Side-chain preferences of a minibinder against RimM

The surface that the binder covers on RimM, a ribosome maturation factor from Thermotogales, consists mostly of strands and loops, with aromatic and aliphatic side chains set among charged ones. The 72-residue minibinder meets it with two helices and a long N-terminal segment that is largely loop. All structures and binding outcomes described here are computational estimates, and none has been measured.

Target sequence: MMRRVEDLLKDKIPYGILSNTHGLNGDLKLYLFSNMPELVEKITEAVAYNESQKKFVIVKFSKVRKASDYFIVHLTGIDTISEAEKLKGFIIYLDKSFFPKSKDGEYYFFEILNAEVYDNAGEFIGIVEDIIETGNNDVIVVKKEKEEVLIPVIERYILKIDKEAKKIIVNMPEWLE

Starting binder sequence: MKIPYSNFAQLANPRVGKDDDDNFVYEPSGPKDFVEAFEEDADNEAQREFLDALLKRIKKNQERLERFKKQQ

Structure prediction before any mutation:
């Protein structure tokens, strides 16, 4: 059972989380993790996963409408408040193929997360462990064993992002110790 | 095995081109905006666990940025 969780979520991207019920007919609020809210109207089928319960369910979206900070969704077969209550806290996962191809000069976080980072001389710097969104540029957290370095995603430091190979070439910042 | 909520960083957020200095231009939609909106609705164990993991990640990354700025 537990081994299949990893297989079911392989190549799936967490897109949003179901929160409270809405109305009397089983509708649910969906809060998106993504800044691409236009994709929610294209969802037909998704994997919903609850980490606390270790449960998967396949859900089908029949209605979606935008509210202020969330969407209101109706899931096929979820027609009462009692049924909807059971799905609170489930995270909606979508296949990577659901997302449009990124353009040159752009990236999805999942395209560079876990990427290998090398300097201009070919020395291995580490693996991208996280990406920090700031008010300006993204900053990648590159980790090797217990050492980590933060590298701003700007052309001075990022020489190449090979999204297909998951490889990043950097010009190491001078302030690193 | 747990699926870490830090996978929040995996969500698509295409960066829009470059500015006049060839820096990547970034439109912020960070986890703090999500936390502010979602926290008021979260009322069960799974939602609280997700929120706690997300807040821990935010705090860790804030500490990383603080150290980074001191090294400049």
């Amino acid at each position: 059972m537990m081994r299949r969780v990893e297989d079911l979520l392989k190549d799936k991207i967490p897109y949003g989380i179901l929160s409270n019920t809405h109305g009397l007919n089983g509708d649910l609020k969906l809060y998106l993790f993504s800044n691409m809210p236009e994709l929610v109207e294209k969802i037909t089928e998704a994997v919903a996963y609850n980490e606390s319960q270790k449960k998967f369910v396949i859900v089908k979206f029949s209605k979606v409408r935008k509210a202020s900070d969330y969407f209101i969704v109706h899931l096929t077969g979820i027609d009462t408040i009692s049924e909807a209550e059971k799905l609170k806290g489930f995270i909606i996962y979508l296949d990577k193929s659901f997302f449009p191809k990124s353009k040159d000069g752009e990236y999805y976080f999942f395209e560079i997360l876990n990427a290998e980072v090398y300097d201009n001389a070919g020395e291995f710097i580490g693996i991208v462990e996280d990406i920090i969104e700031t008010g300006n540029n993204d900053v990648i957290v590159v980790k090797k064993e217990k050492e980590e370095v933060l590298i701003p995603v700007i052309e001075r430091y990022i020489l190449k992002i090979d999204k297909e190979a998951k490889k990043i070439i950097v010009n190491m910042p001078e302030w690193l110790e | 095995m747990k699926i870490p909520y830090s996978n929040f960083a995996q969500l698509a957020n295409p960066r829009v081109g470059k500015d006049d200095d060839d820096n990547f231009v970034y439109e912020p939609s960070g986890p703090k905006d999500f936390v502010e909106a979602f926290e008021e609705d979260a009322d069960n164990e799974a939602q609280r666990e997700f929120l706690d993991a997300l807040l821990k990640r935010i705090k860790k990354n804030q500490e990383r940025l603080e150290r980074f700025k001191k090294q400049q």

Each design is made from, and compared with, the baseline, which is the leading design at that point and initially the starting sequence. Mutations always refer to binder residues.

The first design carries F68→V in the second helix, where the phenylalanine rests against target L150, P152 and W175. Predicted binding is essentially unchanged. Valine reaches only L150 and the binder moves somewhat, which suggests that the full aromatic contact is dispensable.

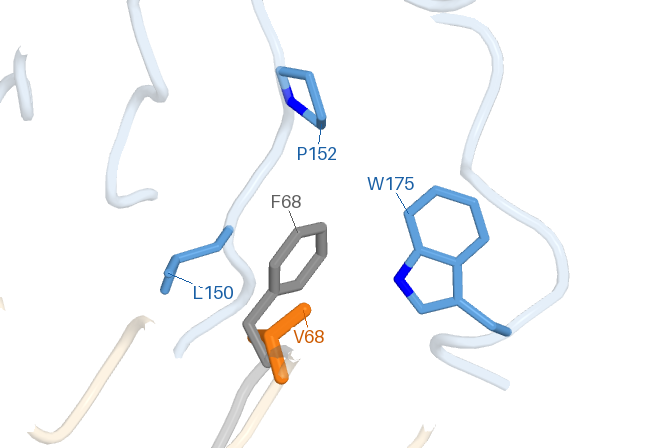
F68→V beside target L150, P152 and W175, with the old side chain gray, the new one orange and target residues blue. Each close-up shows one of several predicted models, with close polar atoms joined by dashes; the text counts only contacts that most of the models share.

Q71→A shortens a residue of the same helix that only grazes target W175. The score does not separate this design from the baseline. Alanine makes no lasting contact, and the glutamine probably contributed little.

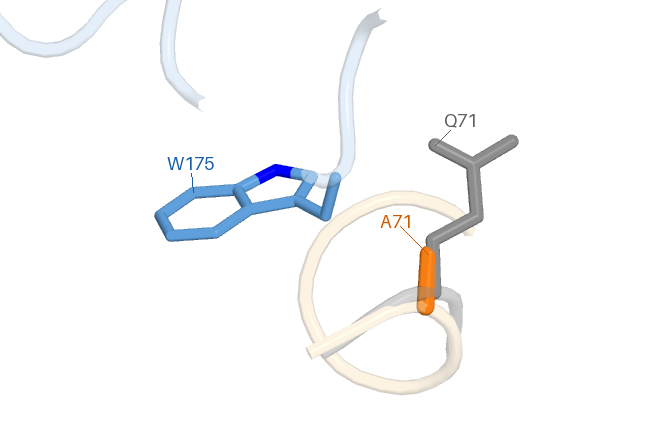
Q71→A beside target W175.

M1→W + Q10→V alters two loop residues: M1 lies against target E6, and Q10 brushes several target residues, including P14, F109 and F110. The complex is predicted to be about as stable as before. Tryptophan skims target E106 and valine settles against F109, but the binder shifts and loses contacts with target F99, M36 and Y108, possibly cancelling any gain.

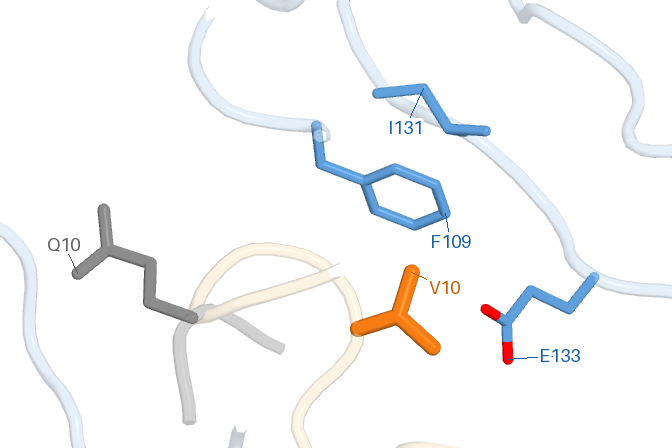
Q10→V with target F109, I131 and E133, the old binder overlaid on the new pose.

F68→L again replaces the ring that meets target L150, P152 and W175. This design is level with the baseline by the score. Leucine keeps L150 and W175 and adds V139, so the patch appears to accept nonpolar side chains of several shapes.

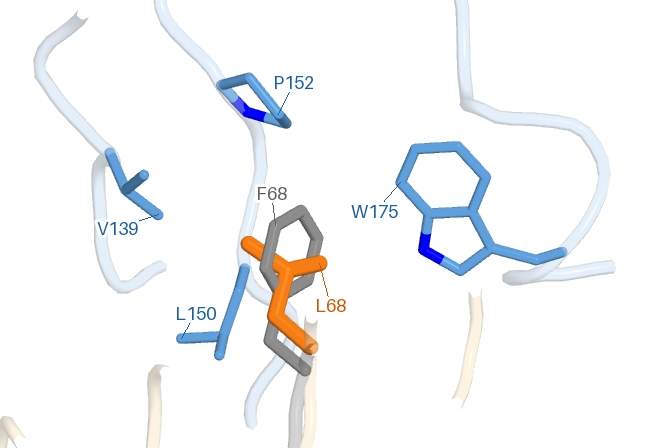
F68→L among target V139, L150, P152 and W175.

In A9→S + A37→I, the first alanine lies at the fringe of target F109, D130 and I131, while the second, in the first helix, contacts target Y31 and D69. Predicted binding hardly moves. Serine remains peripheral, and isoleucine finds the same partners as alanine, apparently gaining nothing from its bulk.

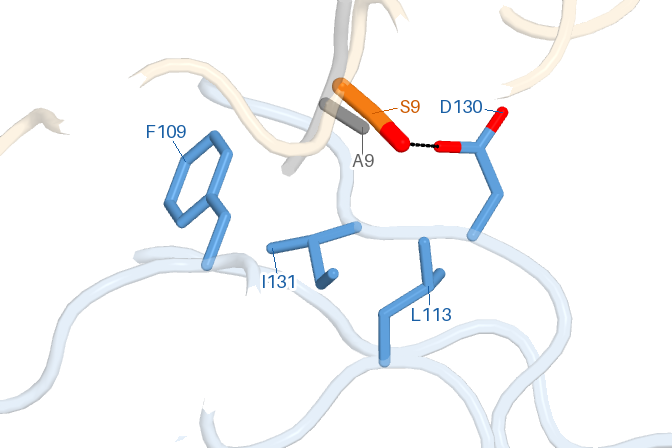
A9→S near target F109, L113, D130 and I131.

F24→T removes a loop aromatic that leans on target V153. The design is predicted to bind about as tightly as the baseline. Threonine holds no contact and the binder repositions, so the ring does not seem to be an essential anchor at this stage.

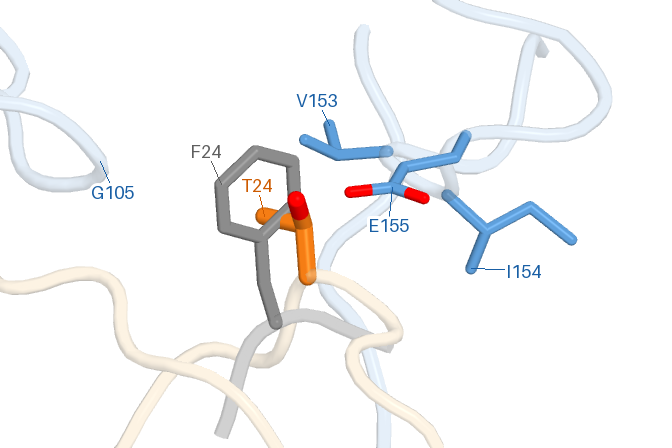
F24→T near target G105, V153, I154 and E155.

F34→W + Q71→E combines a change in the first helix, where F34 sits among target I17, Y31, L32 and F33, with one at the glutamine bordering target W175. The result is neutral by the score. In a shifted pose, tryptophan retains only Y31 and F33, and glutamate stays marginal. The larger ring seems tolerated without filling the site any better.

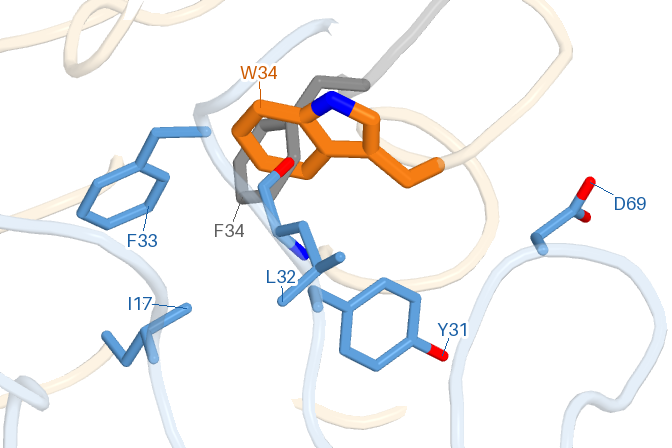
F34→W among target I17, Y31, L32, F33 and D69.

F8→H + N61→E changes a loop residue in slight contact with target F33 and a second-helix asparagine that hydrogen-bonds to target D130 and lies against I132. The pair is predicted to destabilize the complex. The binder adopts a different pose, in which histidine hydrogen-bonds to target N35 and meets M36 and Y108, while glutamate has no persistent partner. Placing a carboxylate near D130 could cause repulsion, although neither mutation is tested alone.

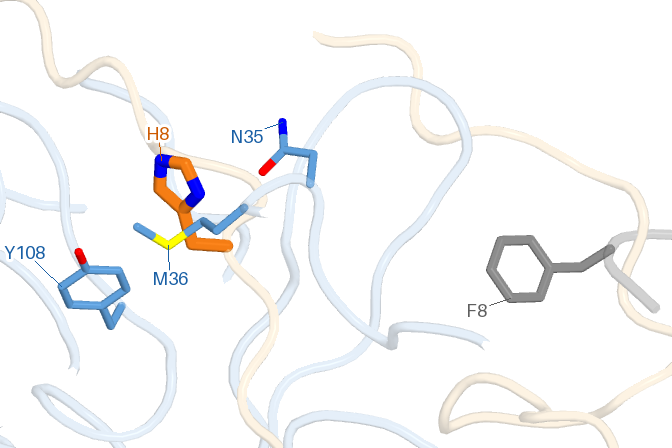
F8→H with target N35, M36 and Y108, the old binder overlaid on the new pose.

G30→A adds a methyl group to a loop residue that just reaches target E133. No real change in stability is predicted. Alanine brushes target F33, and a new hydrogen bond between binder S29 and target E133 may be offset by contacts lost elsewhere.

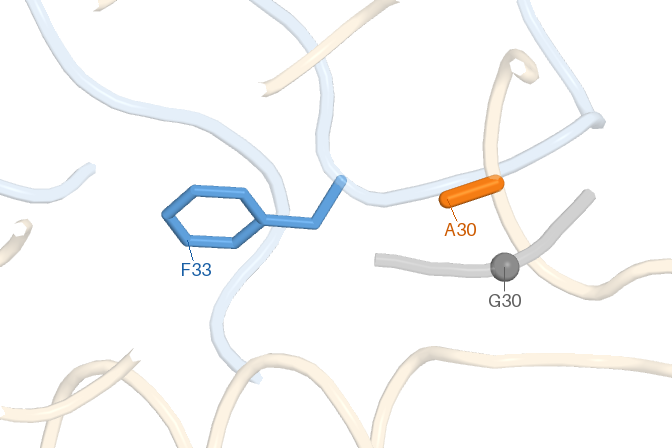
G30→A near target F33, the old binder overlaid on the new pose.

K18→W replaces a loop lysine that has no consistent partner on the target. By the score, the design is neither superior nor inferior. Tryptophan only skims target N136 as the binder shifts, so its large nonpolar surface appears to go mostly unused.

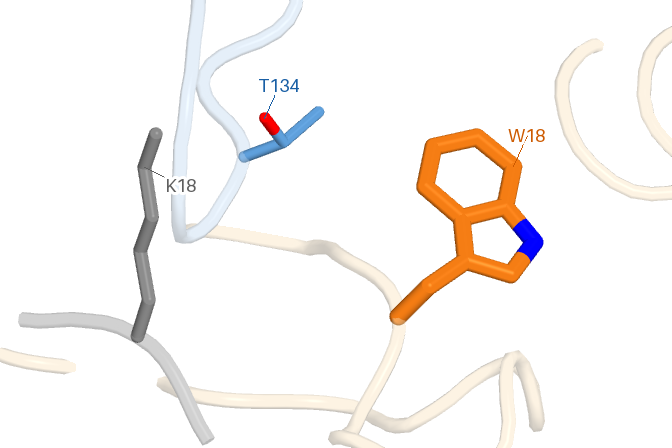
K18→W near target T134, the old binder overlaid on the new pose.

N7→I + Q71→R exchanges a loop asparagine lying on target P14 and the glutamine at the edge of target W175. Predicted affinity stays much the same. Isoleucine keeps the P14 contact, and arginine only grazes target W175 and E177. With alanine, glutamate and arginine all tolerated, binder position 71 seems largely indifferent to charge.

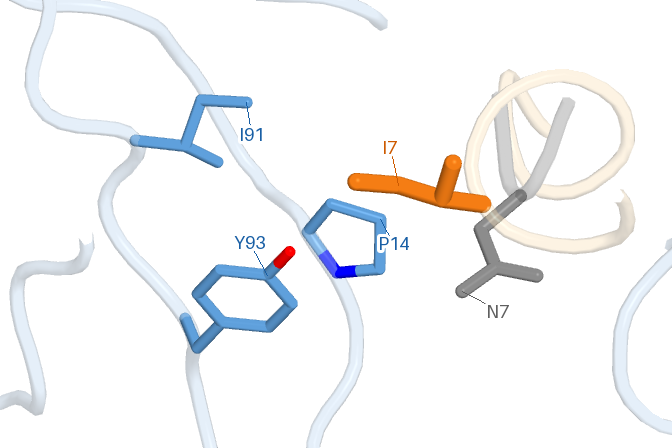
N7→I beside target P14, I91 and Y93.

V25→D + S29→T alters two loop residues, a valine that makes no sustained contact and a serine lightly touching target N35 and E133. This design is predicted to bind more tightly and becomes the baseline. Aspartate lies at the margin of target N136, while threonine rests on T134 and forms a backbone-to-backbone hydrogen bond with E133. The binder moves, and its E27 makes a similar bond with target G135. Closer pairing of the two loops plausibly explains the gain, which cannot be assigned to either mutation separately.

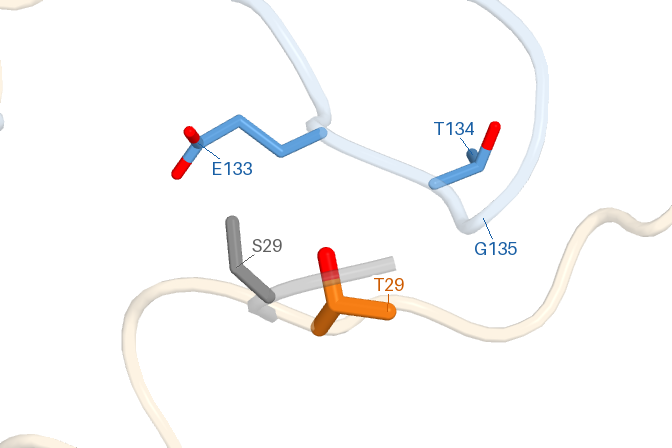
S29→T with target E133, T134 and G135, the old binder overlaid on the new pose.

On this baseline, Q47→A removes a second-helix amide that hydrogen-bonds to the backbone of target L18 and S19 and contacts G89. Predicted stability is about the same. Alanine scarcely reaches the target, but binder D43 and N44 form new hydrogen bonds to target N20 and S19, respectively, and may compensate.

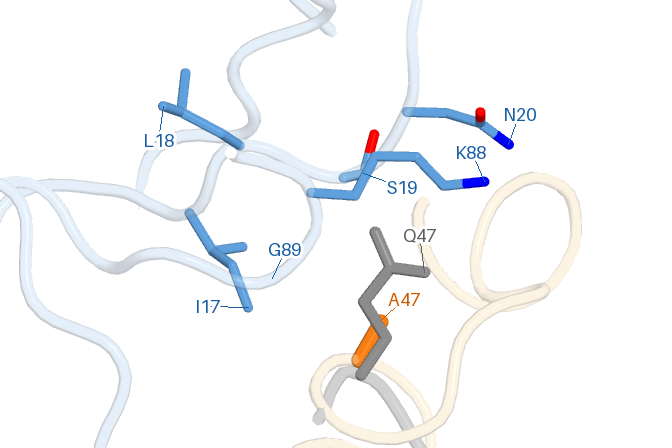
Q47→A near target I17, L18, S19, N20, K88 and G89.

V16→I enlarges a residue of the binder's short strand that lacks a stable contact with the target. The design ties with the baseline by the score. Isoleucine nevertheless lies against target V153, I154, E155 and I161; these contacts do not explain the absence of a gain.

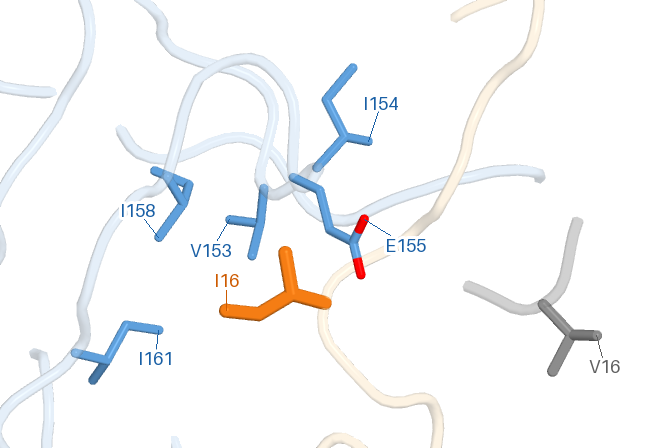
V16→I with target V153, I154, E155, I158 and I161, the old binder overlaid on the new pose.

F38→K + D41→E falls in the first helix. F38 covers target I17, S19 and Y31, and D41 forms a salt bridge with target K29 and a hydrogen bond with Y31. Weaker binding is predicted. Lysine keeps Y31 and pairs with target D69, but glutamate disengages, and in the shifted pose binder F34 loses target L32 and F33. The new salt bridge probably cannot replace the ring and the shorter acid, though their separate contributions are unknown.

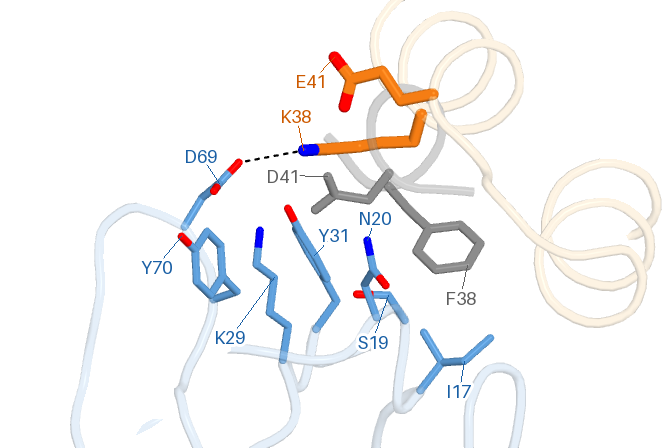
F38→K + D41→E near target I17, S19, N20, K29, Y31, D69 and Y70.

N7→Q + P28→V changes two loop residues with only glancing contacts in this baseline, N7 with target F33, F109 and E133, and P28 with target I132, E133 and T134. The mutations are predicted to stabilize the complex, and both are carried forward. Glutamine lies against target P14, whereas valine remains peripheral. Binder F8 now engages target F33 and binder N23 hydrogen-bonds to target N136, so the benefit may come from resettling of the loops. Neither mutation is isolated.

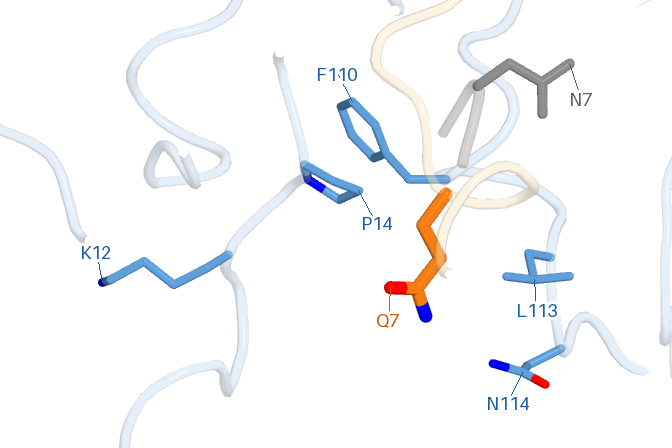
N7→Q with target K12, P14, F110, L113 and N114, the old binder overlaid on the new pose.

V16→Q + G30→V replaces the strand valine, which now contacts target I154 and E155, and the glycine at the edge of target E133. The design is far inferior by the score. Glutamine lies against target E106 instead, the new valine finds no partner, and the displaced binder loses hydrogen bonds to target Y31 and K88. Since isoleucine at 16 and alanine at 30 were tolerated earlier, the cause could be polarity at the former, branching at the latter, or both.

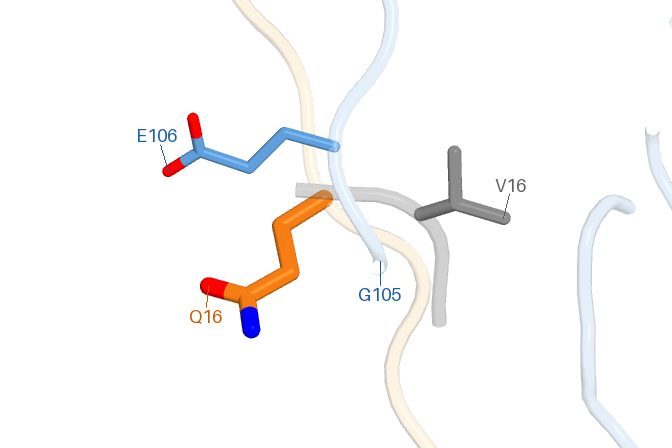
V16→Q with target G105 and E106, the old binder overlaid on the new pose.

K18→V substitutes the loop lysine, which still has no regular contact with the target. Tighter binding is predicted, and the mutation is retained. Valine nestles against target V153, I154, E155 and I158. Tryptophan gave no gain here, so a compact nonpolar fit seems more important than simply removing the charge, although that comparison involves an earlier baseline.

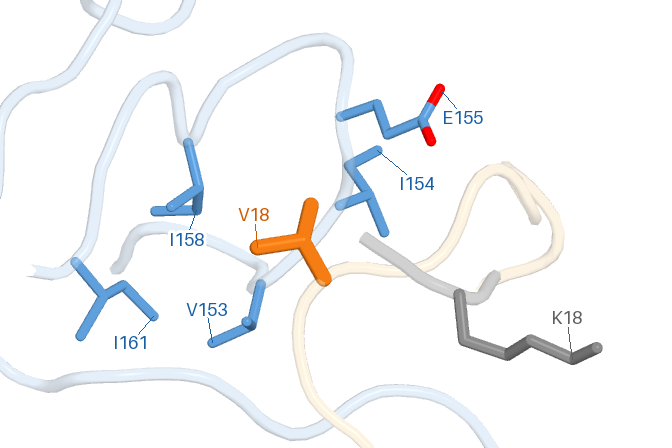
K18→V with target V153, I154, E155, I158 and I161, the old binder overlaid on the new pose.

The best design overall thus carries N7→Q + K18→V + V25→D + P28→V + S29→T. It is far superior to the starting design by the score, and its interface is modelled with confidence.

Final binder sequence: MKIPYSQFAQLANPRVGVDDDDNFDYEVTGPKDFVEAFEEDADNEAQREFLDALLKRIKKNQERLERFKKQQ

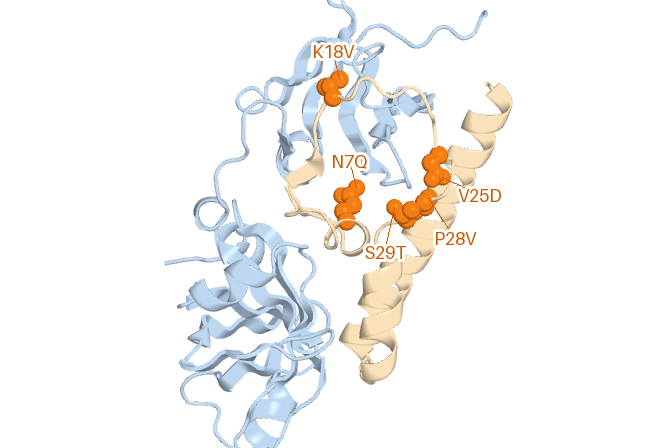
The final complex, with the target pale blue, the binder pale orange and side chains that differ from the start as orange spheres.

The predictions favor a binder whose long N-terminal segment lies closely along RimM, and every retained mutation falls in its loops. The clearest preference is for a compact hydrophobic residue at binder position 18, against target V153, I154 and I158. Binder D25 with T29 suits the target loop from E133 to G135, and Q7 with V28 is also favored, each supported only as a pair. In the final model, binder R15 further ties this segment down through salt bridges to target E133 and D138, though it is never varied.

In the helices, the predictions favor keeping aromatic residues at binder positions 34 and 38 over the target patch around I17, Y31 and F33, the short acid D41 beside target K29, and the neutral amide N61 beside target D130. Binder position 68 accepts several nonpolar side chains, and positions 47 and 71 tolerate alanine. The combinations to avoid are histidine at 8 with glutamate at 61, lysine at 38 with glutamate at 41, and above all glutamine at 16 with valine at 30. Added bulk brings no predicted benefit in itself, as the designs with tryptophan at binder positions 1, 18 and 34 illustrate.